# Side-chain swaps in a minibinder against an Actinomycetes DUF4288 protein

The binder covered a largely strand-built surface on a DUF4288 domain-containing protein from Actinomycetes, bordered by a helix end and a charged loop.

Target sequence: MASTYIAILLTRATSDADGYEPLYAEDFVLVTADGEEEARDKALAHGRAQETSYENDRGERITWKLLRVVDVSEVLDGSLGDGADLYSRHFRNYEAYRAFEPLLSGESL

Starting binder, 74 residues: SKKKITREFVERLFEEFIERLKEEGGLDDFEEAEQLIHEYLKKFIEENGMDSEDSDILFALLFKYLQRFFEENQ

Here is the predicted structure of the unmutated complex.
């Protein structure tokens, strides 16, 4: 019986252009699978299929690659309505989180 | 506070681009659509004076939307 999983994909844009600073993206995607192993395989295939390249406005050739499937977690709420819990991650080191999260940018609680 | 590129903004921009492609008959060829969106974005970025950080994100999102659009409409 198939279940719904959320997968977290880490991707990176690079270029051979001088001075290009890599850009990273964290994608949260849903997959339907019979178990975590199949879910992980589907997530990997999805991330590979989305790899692409293009030229930006400065003529730099940009290539997006999947770096890894960071996590795959079953969505236990059978309905995707208001208040559905999709993903949880627990940690104790707030200062590390604060330093990383661009939307917090060193803000104090 | 820095102006953010929001999902709502990107979606509206993409919808405008797709309507233009429909009028010009460019929806049959991904490579042609890719070239047209590149020209459109370059003009948009120049006219709005966007910095490279914002323009890089805009390009990433719109090309992802374009790829998804063609996959869904094949």
């Amino acid at each position: 019986m198939a279940s719904t999983y959320i997968a977290i994909l880490l991707t990176r844009a690079t270029s051979d252009a001088d001075g290009y600073e890599p850009l990273y993206a964290e994608d949260f995607v849903l997959v339907t699978a019979d178990g975590e192993e199949e879910a992980r395989d589907k997530a990997l295939a999805h991330g590979r299929a989305q790899e692409t390249s293009y030229e930006n406005d400065r003529g730099e050739r940009i290539t997006w690659k999947l770096l890894r499937v960071v996590d795959v977690s079953e969505v236990l709420d059978g309905s995707l309505g208001d208040g559905a819990d999709l993903y949880s991650r627990h940690f104790r080191n707030y200062e590390a989180y604060r330093a990383f999260e661009p939307l917090l940018s060193g803000e104090s609680l | 506070s820095k102006k953010k590129i929001t999902r709502e903004f990107v979606e509206r921009l993409f919808e405008e681009f797709i309507e233009r492609l429909k009028e010009e008959g460019g929806l049959d060829d991904f490579e042609e659509a890719e070239q047209l969106i590149h020209e459109y974005l370059k003009k948009f970025i120049e006219e709005n004076g966007m910095d490279s950080e914002d323009s890089d994100i805009l390009f990433a999102l719109l090309f992802k939307y374009l790829q998804r659009f063609f996959e869904e409409n094949q």

On the target, a helix ending in A49 and Q50 led into a strand running from T52 to N56, then a loop bearing D57 and R58. Nearby strands contributed D27, R61 and W64. The binder faced this surface with its second and third helices.

All structures and outcomes here were computed from a structural model, not measured in an assay. Each variant carried one or two binder swaps and was compared with the template, the best design up to that point.

## K to T at position 64

K to T at position 64, within the binding region, was predicted to disfavor binding. Binder K64, on helix 3, had formed a salt bridge with target D27, whereas the short, neutral threonine only grazed target Q50. Losing the charge pair probably explained the decline, and the template was kept.

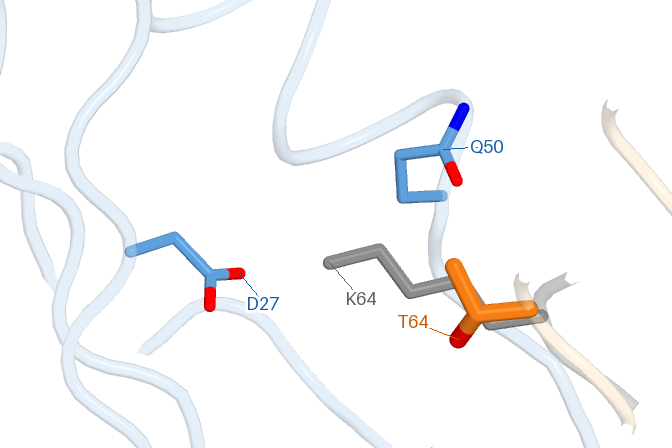
K to T at position 64 near target D27 and Q50, with the old side chain gray, the new one orange and target residues blue. The close-ups each come from a single predicted structure, whose polar contacts are dashed; the text goes by what most predictions agree on, which may be fewer bonds.

## S to A at position 55 and D to N at position 56

S to A at position 55 with D to N at position 56 likely disfavored complex formation by a large margin. These helix 3 residues had both engaged target R58, the serine by a hydrogen bond and the aspartate by a salt bridge. Without the hydroxyl and the charge, the model could not place the binder reliably. Either swap could have been responsible, and neither was retained.

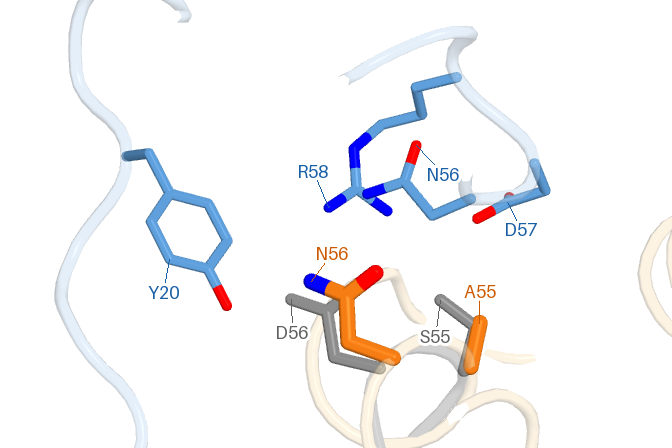
S to A at position 55 and D to N at position 56, overlaid on the template's pose near target N56, D57 and R58.

## F to Y at position 63

With F to Y at position 63, contact with the target was expected to persist about unchanged. Both rings lay against target Y54 from helix 3, and the added hydroxyl found no partner. Binder K42 newly touched target D57, to no evident benefit. Phenylalanine stayed.

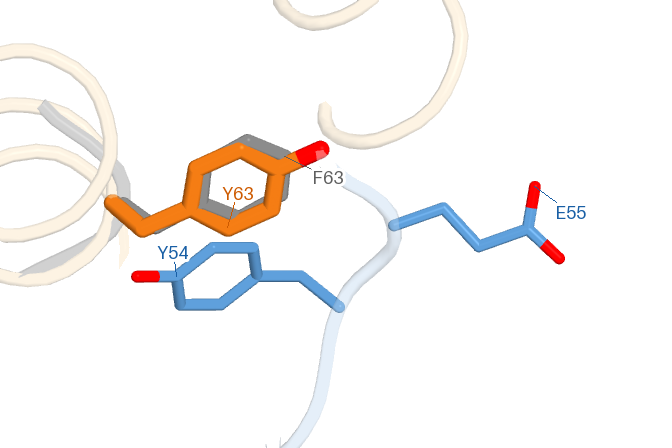
F to Y at position 63 beside target Y54 and E55.

## E to K at position 34

The binder was altered by E to K at position 34, and its predicted grip tightened. The helix 2 glutamate had only brushed target S53 and Y54, but lysine hydrogen-bonded to the S53 backbone. Its amine can donate to an exposed carbonyl, which a carboxylate cannot, and this plausibly helped. Binder K42 also met target D57. This variant became the template.

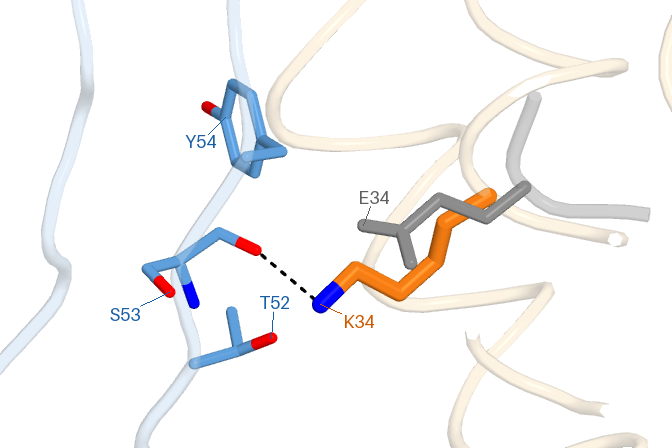
E to K at position 34 beside target T52, S53 and Y54.

## K to R at position 42 and D to Q at position 56

In this model, K to R at position 42 with D to Q at position 56 appeared to leave the binder far worse at binding. Binder K42 had rested on target D57, and binder D56 had paired with target R58. No dependable binding arrangement emerged. Loss of the aspartate's charge may have mattered, although the swaps were not separated. Both were discarded.

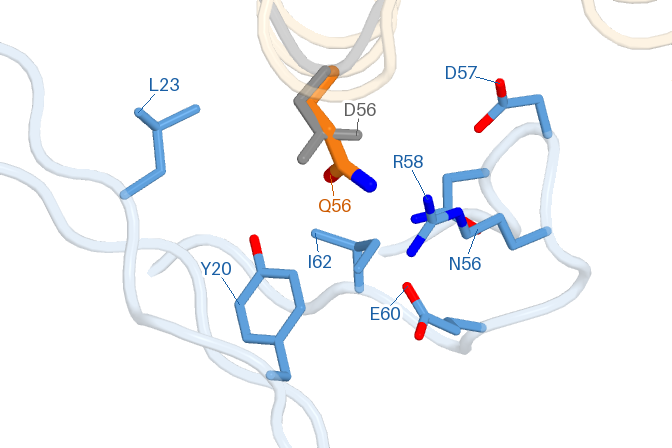
D to Q at position 56 near target N56, D57 and R58.

## K to M at position 4

K to M at position 4 had a neutral predicted influence on binding. Neither side chain, in the binder's N-terminal loop, made lasting contact with the target, so the added hydrophobicity apparently went unused. The template was unchanged.

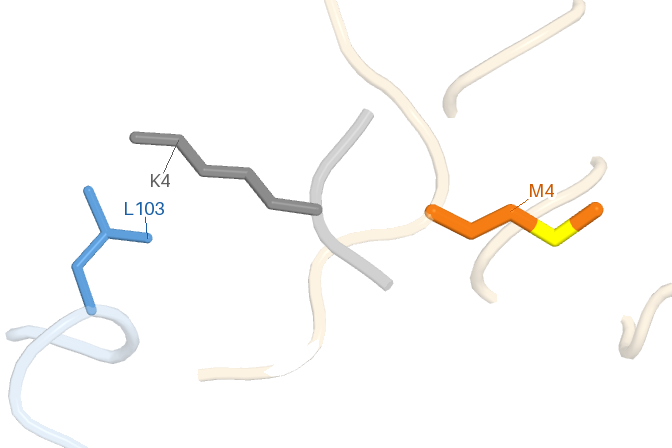
K to M at position 4, shown with target L103.

## D to E at position 56 and A to V at position 60

D to E at position 56 with A to V at position 60 likely disfavored complex formation strongly. The binder's position became uncertain even though the negative charge was preserved. Glutamate may have been too long to pair with target R58 as aspartate had, or valine too bulky where alanine had nestled against target W64. The pair was dropped.

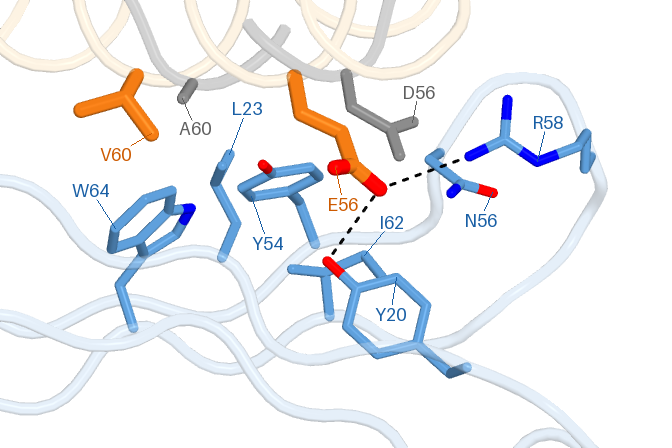
D to E at position 56 and A to V at position 60 near target Y54, R58 and W64.

## F to S at position 59

After F to S at position 59, modelled contact with the target remained about as strong. The helix 3 phenylalanine had covered target Y54, N56 and D57, while serine scarcely reached Y54. Binder H38 also lost its packing against target N56. The contacts did not explain this tolerance, and the swap was not adopted.

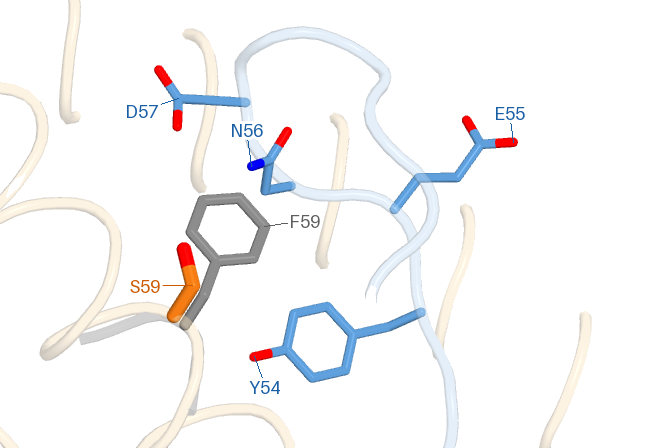
F to S at position 59 beside target Y54, N56 and D57.

## D to S at position 56 and E to F at position 71

The binder received D to S at position 56 and E to F at position 71, and its predicted grip loosened sharply. Serine could not form the salt bridge with target R58, nor phenylalanine the hydrogen bond that glutamate had made with target Q50. With polar links removed at both ends of helix 3, the model found no convincing complex. The template stood.

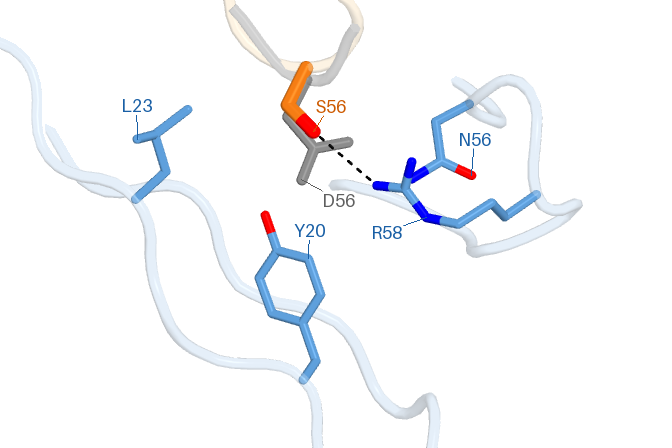
D to S at position 56 near target N56 and R58.

## F to Y at position 59 and E to Q at position 71

F to Y at position 59 with E to Q at position 71 appeared to improve modelled binding. Tyrosine preserved the ring's packing and added a hydrogen bond to the backbone of target D57. Glutamine, whose amide is also a donor, kept the bond to target Q50 and gained one to the A49 backbone. These gains may have outweighed a bond lost between binder H38 and the target N56 backbone. Neither swap could be credited alone, and both entered the template.

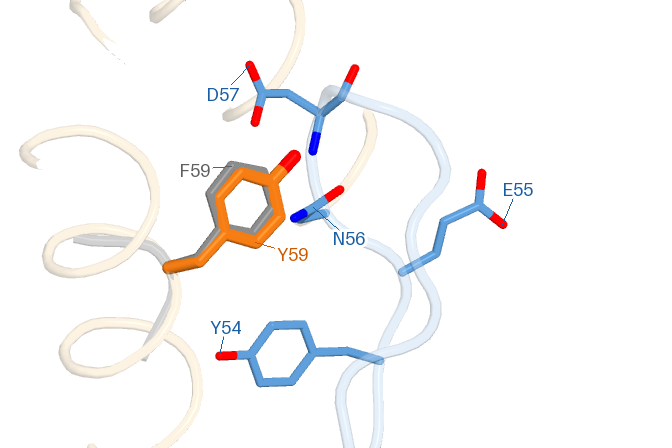
F to Y at position 59 beside target Y54, N56 and D57.

## S to N at position 52 and K to R at position 64

S to N at position 52 with K to R at position 64 was computed to be neutral for binding. Asparagine, early in helix 3, packed against and hydrogen-bonded to target R58, which serine had hardly reached. Arginine maintained the salt bridge with target D27, consistent with a preference for positive charge there. Binder Q67 lost its packing against target Q50. Neither swap was carried forward.

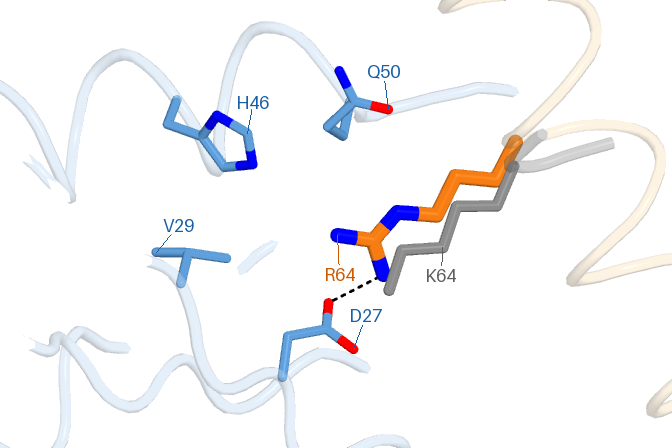
K to R at position 64 near target D27 and Q50.

## Q to N at position 67

Q to N at position 67 likely favored complex formation. The helix 3 glutamine had hydrogen-bonded to target T52 and the A49 backbone while leaning on Q50. Asparagine kept only the backbone bond. The shorter amide may have fitted with less strain, but the contacts alone did not account for the gain. The swap joined the template.

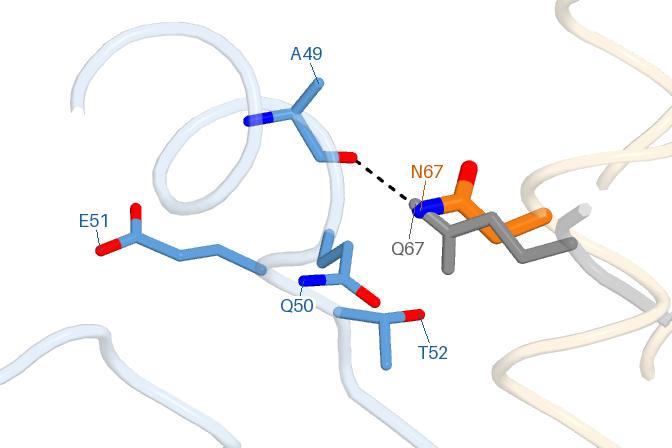
Q to N at position 67 beside target A49, Q50 and T52.

## Y to H at position 59

With Y to H at position 59, contact with the target was predicted to stay much the same. Histidine, another polar ring, reproduced the packing on target Y54, N56 and D57 and the bond to the D57 backbone. Binder K42 slipped off target D57 at no evident cost. The template kept tyrosine.

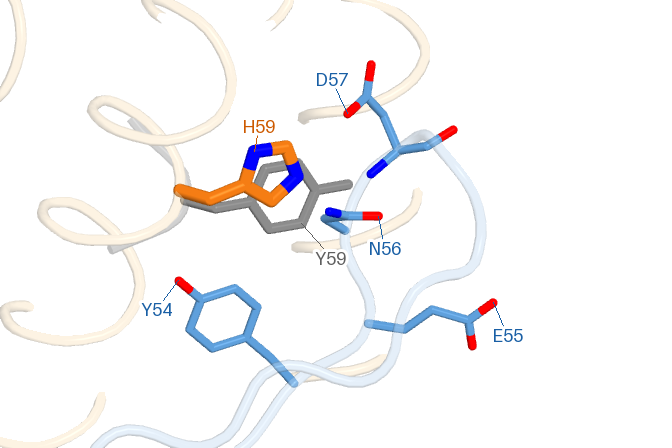
Y to H at position 59 beside target Y54, N56 and D57.

## H to E at position 38 and Y to H at position 59

The binder was given H to E at position 38 and Y to H at position 59, which tightened its computed grip. On helix 2, glutamate retained the packing and backbone hydrogen bond with target E55, touched Y54 instead of N56, and added a salt bridge with R61. The contacts at position 59 were unchanged. Because that swap had been neutral alone, the gain probably came from the glutamate and its charge pair. Both swaps were carried forward.

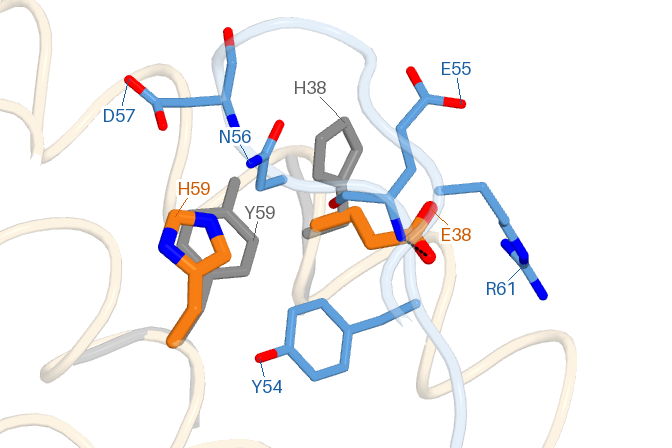
H to E at position 38 and Y to H at position 59 near target Y54, E55, D57 and R61.

## Q to R at position 71

In this model, Q to R at position 71 left the binder no better or worse at binding. Arginine lay against target A49 in place of glutamine's hydrogen bonds to A49 and Q50, suggesting that those bonds were replaceable. Glutamine remained.

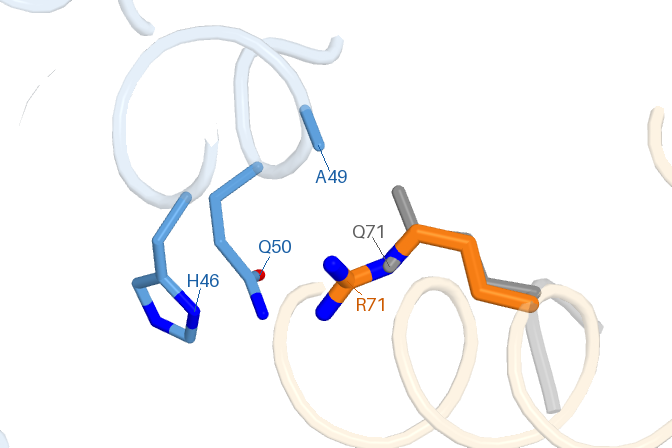
Q to R at position 71 near target H46, A49 and Q50.

## D to W at position 56 and A to L at position 60

D to W at position 56 with A to L at position 60 was predicted to disfavor binding heavily, and no trustworthy placement was obtained. Tryptophan removed the charge facing target R58, while leucine added bulk against target W64. Lost pairing, crowding or both could have been the cause. The template was retained.

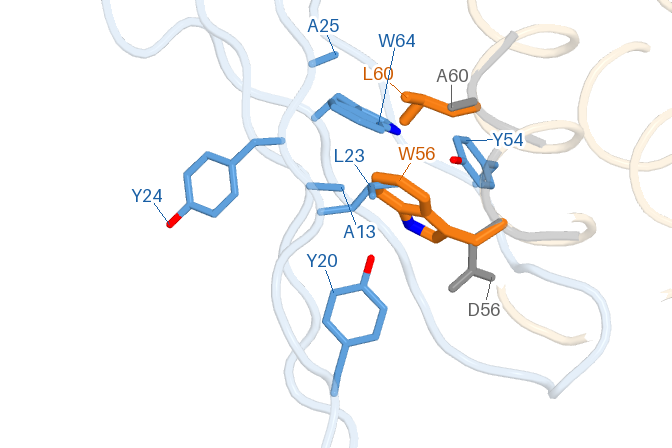
D to W at position 56 and A to L at position 60, overlaid on the template's pose near target L23, Y54 and W64.

## Q to K at position 35

Q to K at position 35 likely left complex formation unaffected. Although next to binder K34 on helix 2, neither residue engaged the target consistently, so the new charge had no apparent partner. The swap was not kept.

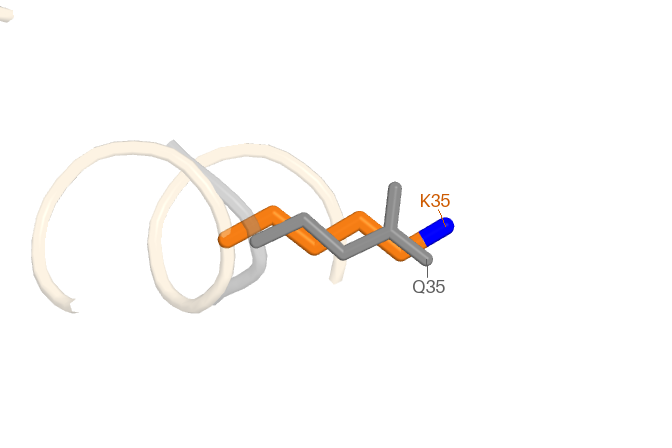
Q to K at position 35, with no target residue close enough to be drawn.

## H to W at position 59 and N to I at position 67

With H to W at position 59 and N to I at position 67, contact with the target was expected to weaken greatly. Tryptophan extended the packing to target E55 and still hydrogen-bonded to D57. Isoleucine touched target Q50 and T52 but could not replace asparagine's bonds, which in this template reached the A49 and Q50 backbone.

Elsewhere, binder E38 lost its salt bridge with target R61 and its packing on E55. Binder K42 paired with target E55, and binder S55 switched from target D57 to R58. Either swap may have shifted the interface, and both were rejected.

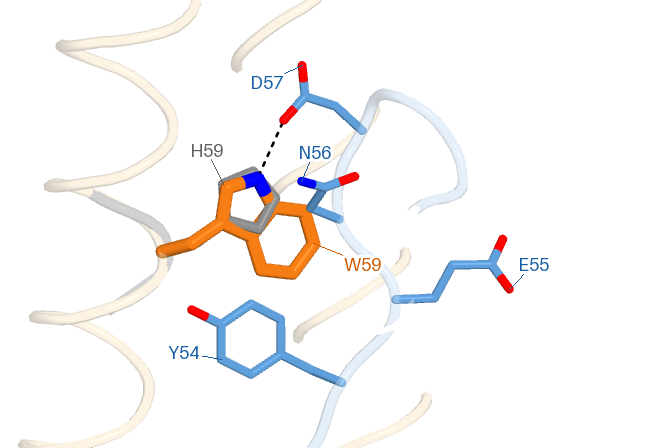
H to W at position 59 beside target Y54, E55, N56 and D57.

## The final design and what the target favored

The best design came from the variant combining H to E at position 38 with Y to H at position 59. It also carried E to K at position 34, Q to N at position 67 and E to Q at position 71. Its predicted binding was far better than that of the starting binder, and its interface was modelled with confidence.

Final binder: SKKKITREFVERLFEEFIERLKEEGGLDDFEEAKQLIEEYLKKFIEENGMDSEDSDILHALLFKYLNRFFQENQ

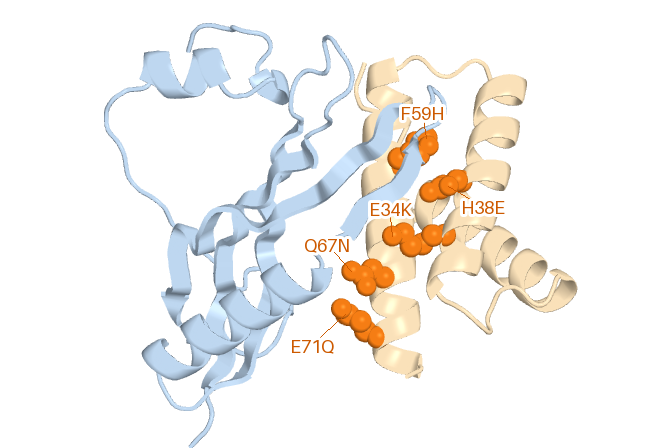
The whole final complex, with the target pale blue, the binder pale orange and side chains that differ from the start as orange spheres.

The predictions favored complementary charges: binder E38 facing target R61, D56 facing target R58, and lysine or arginine at position 64 facing target D27. They also favored hydrogen-bond donors toward exposed target backbone, namely lysine at position 34 for S53 and a short amide at position 67 for A49 and Q50. Binder F63 and A60 supplied packing against target Y54 and W64, respectively. Position 59 accepted serine and moderately sized rings, and position 71 accepted glutamine or arginine.

The predictions argued most consistently against replacing binder D56, despite its proximity to the like-charged target D57. Every variant lacking it fared far worse, although each carried a second swap. Larger residues at position 60 were suspect with the same caveat. Threonine at position 64 and the combination of tryptophan at 59 with isoleucine at 67 were also disfavored.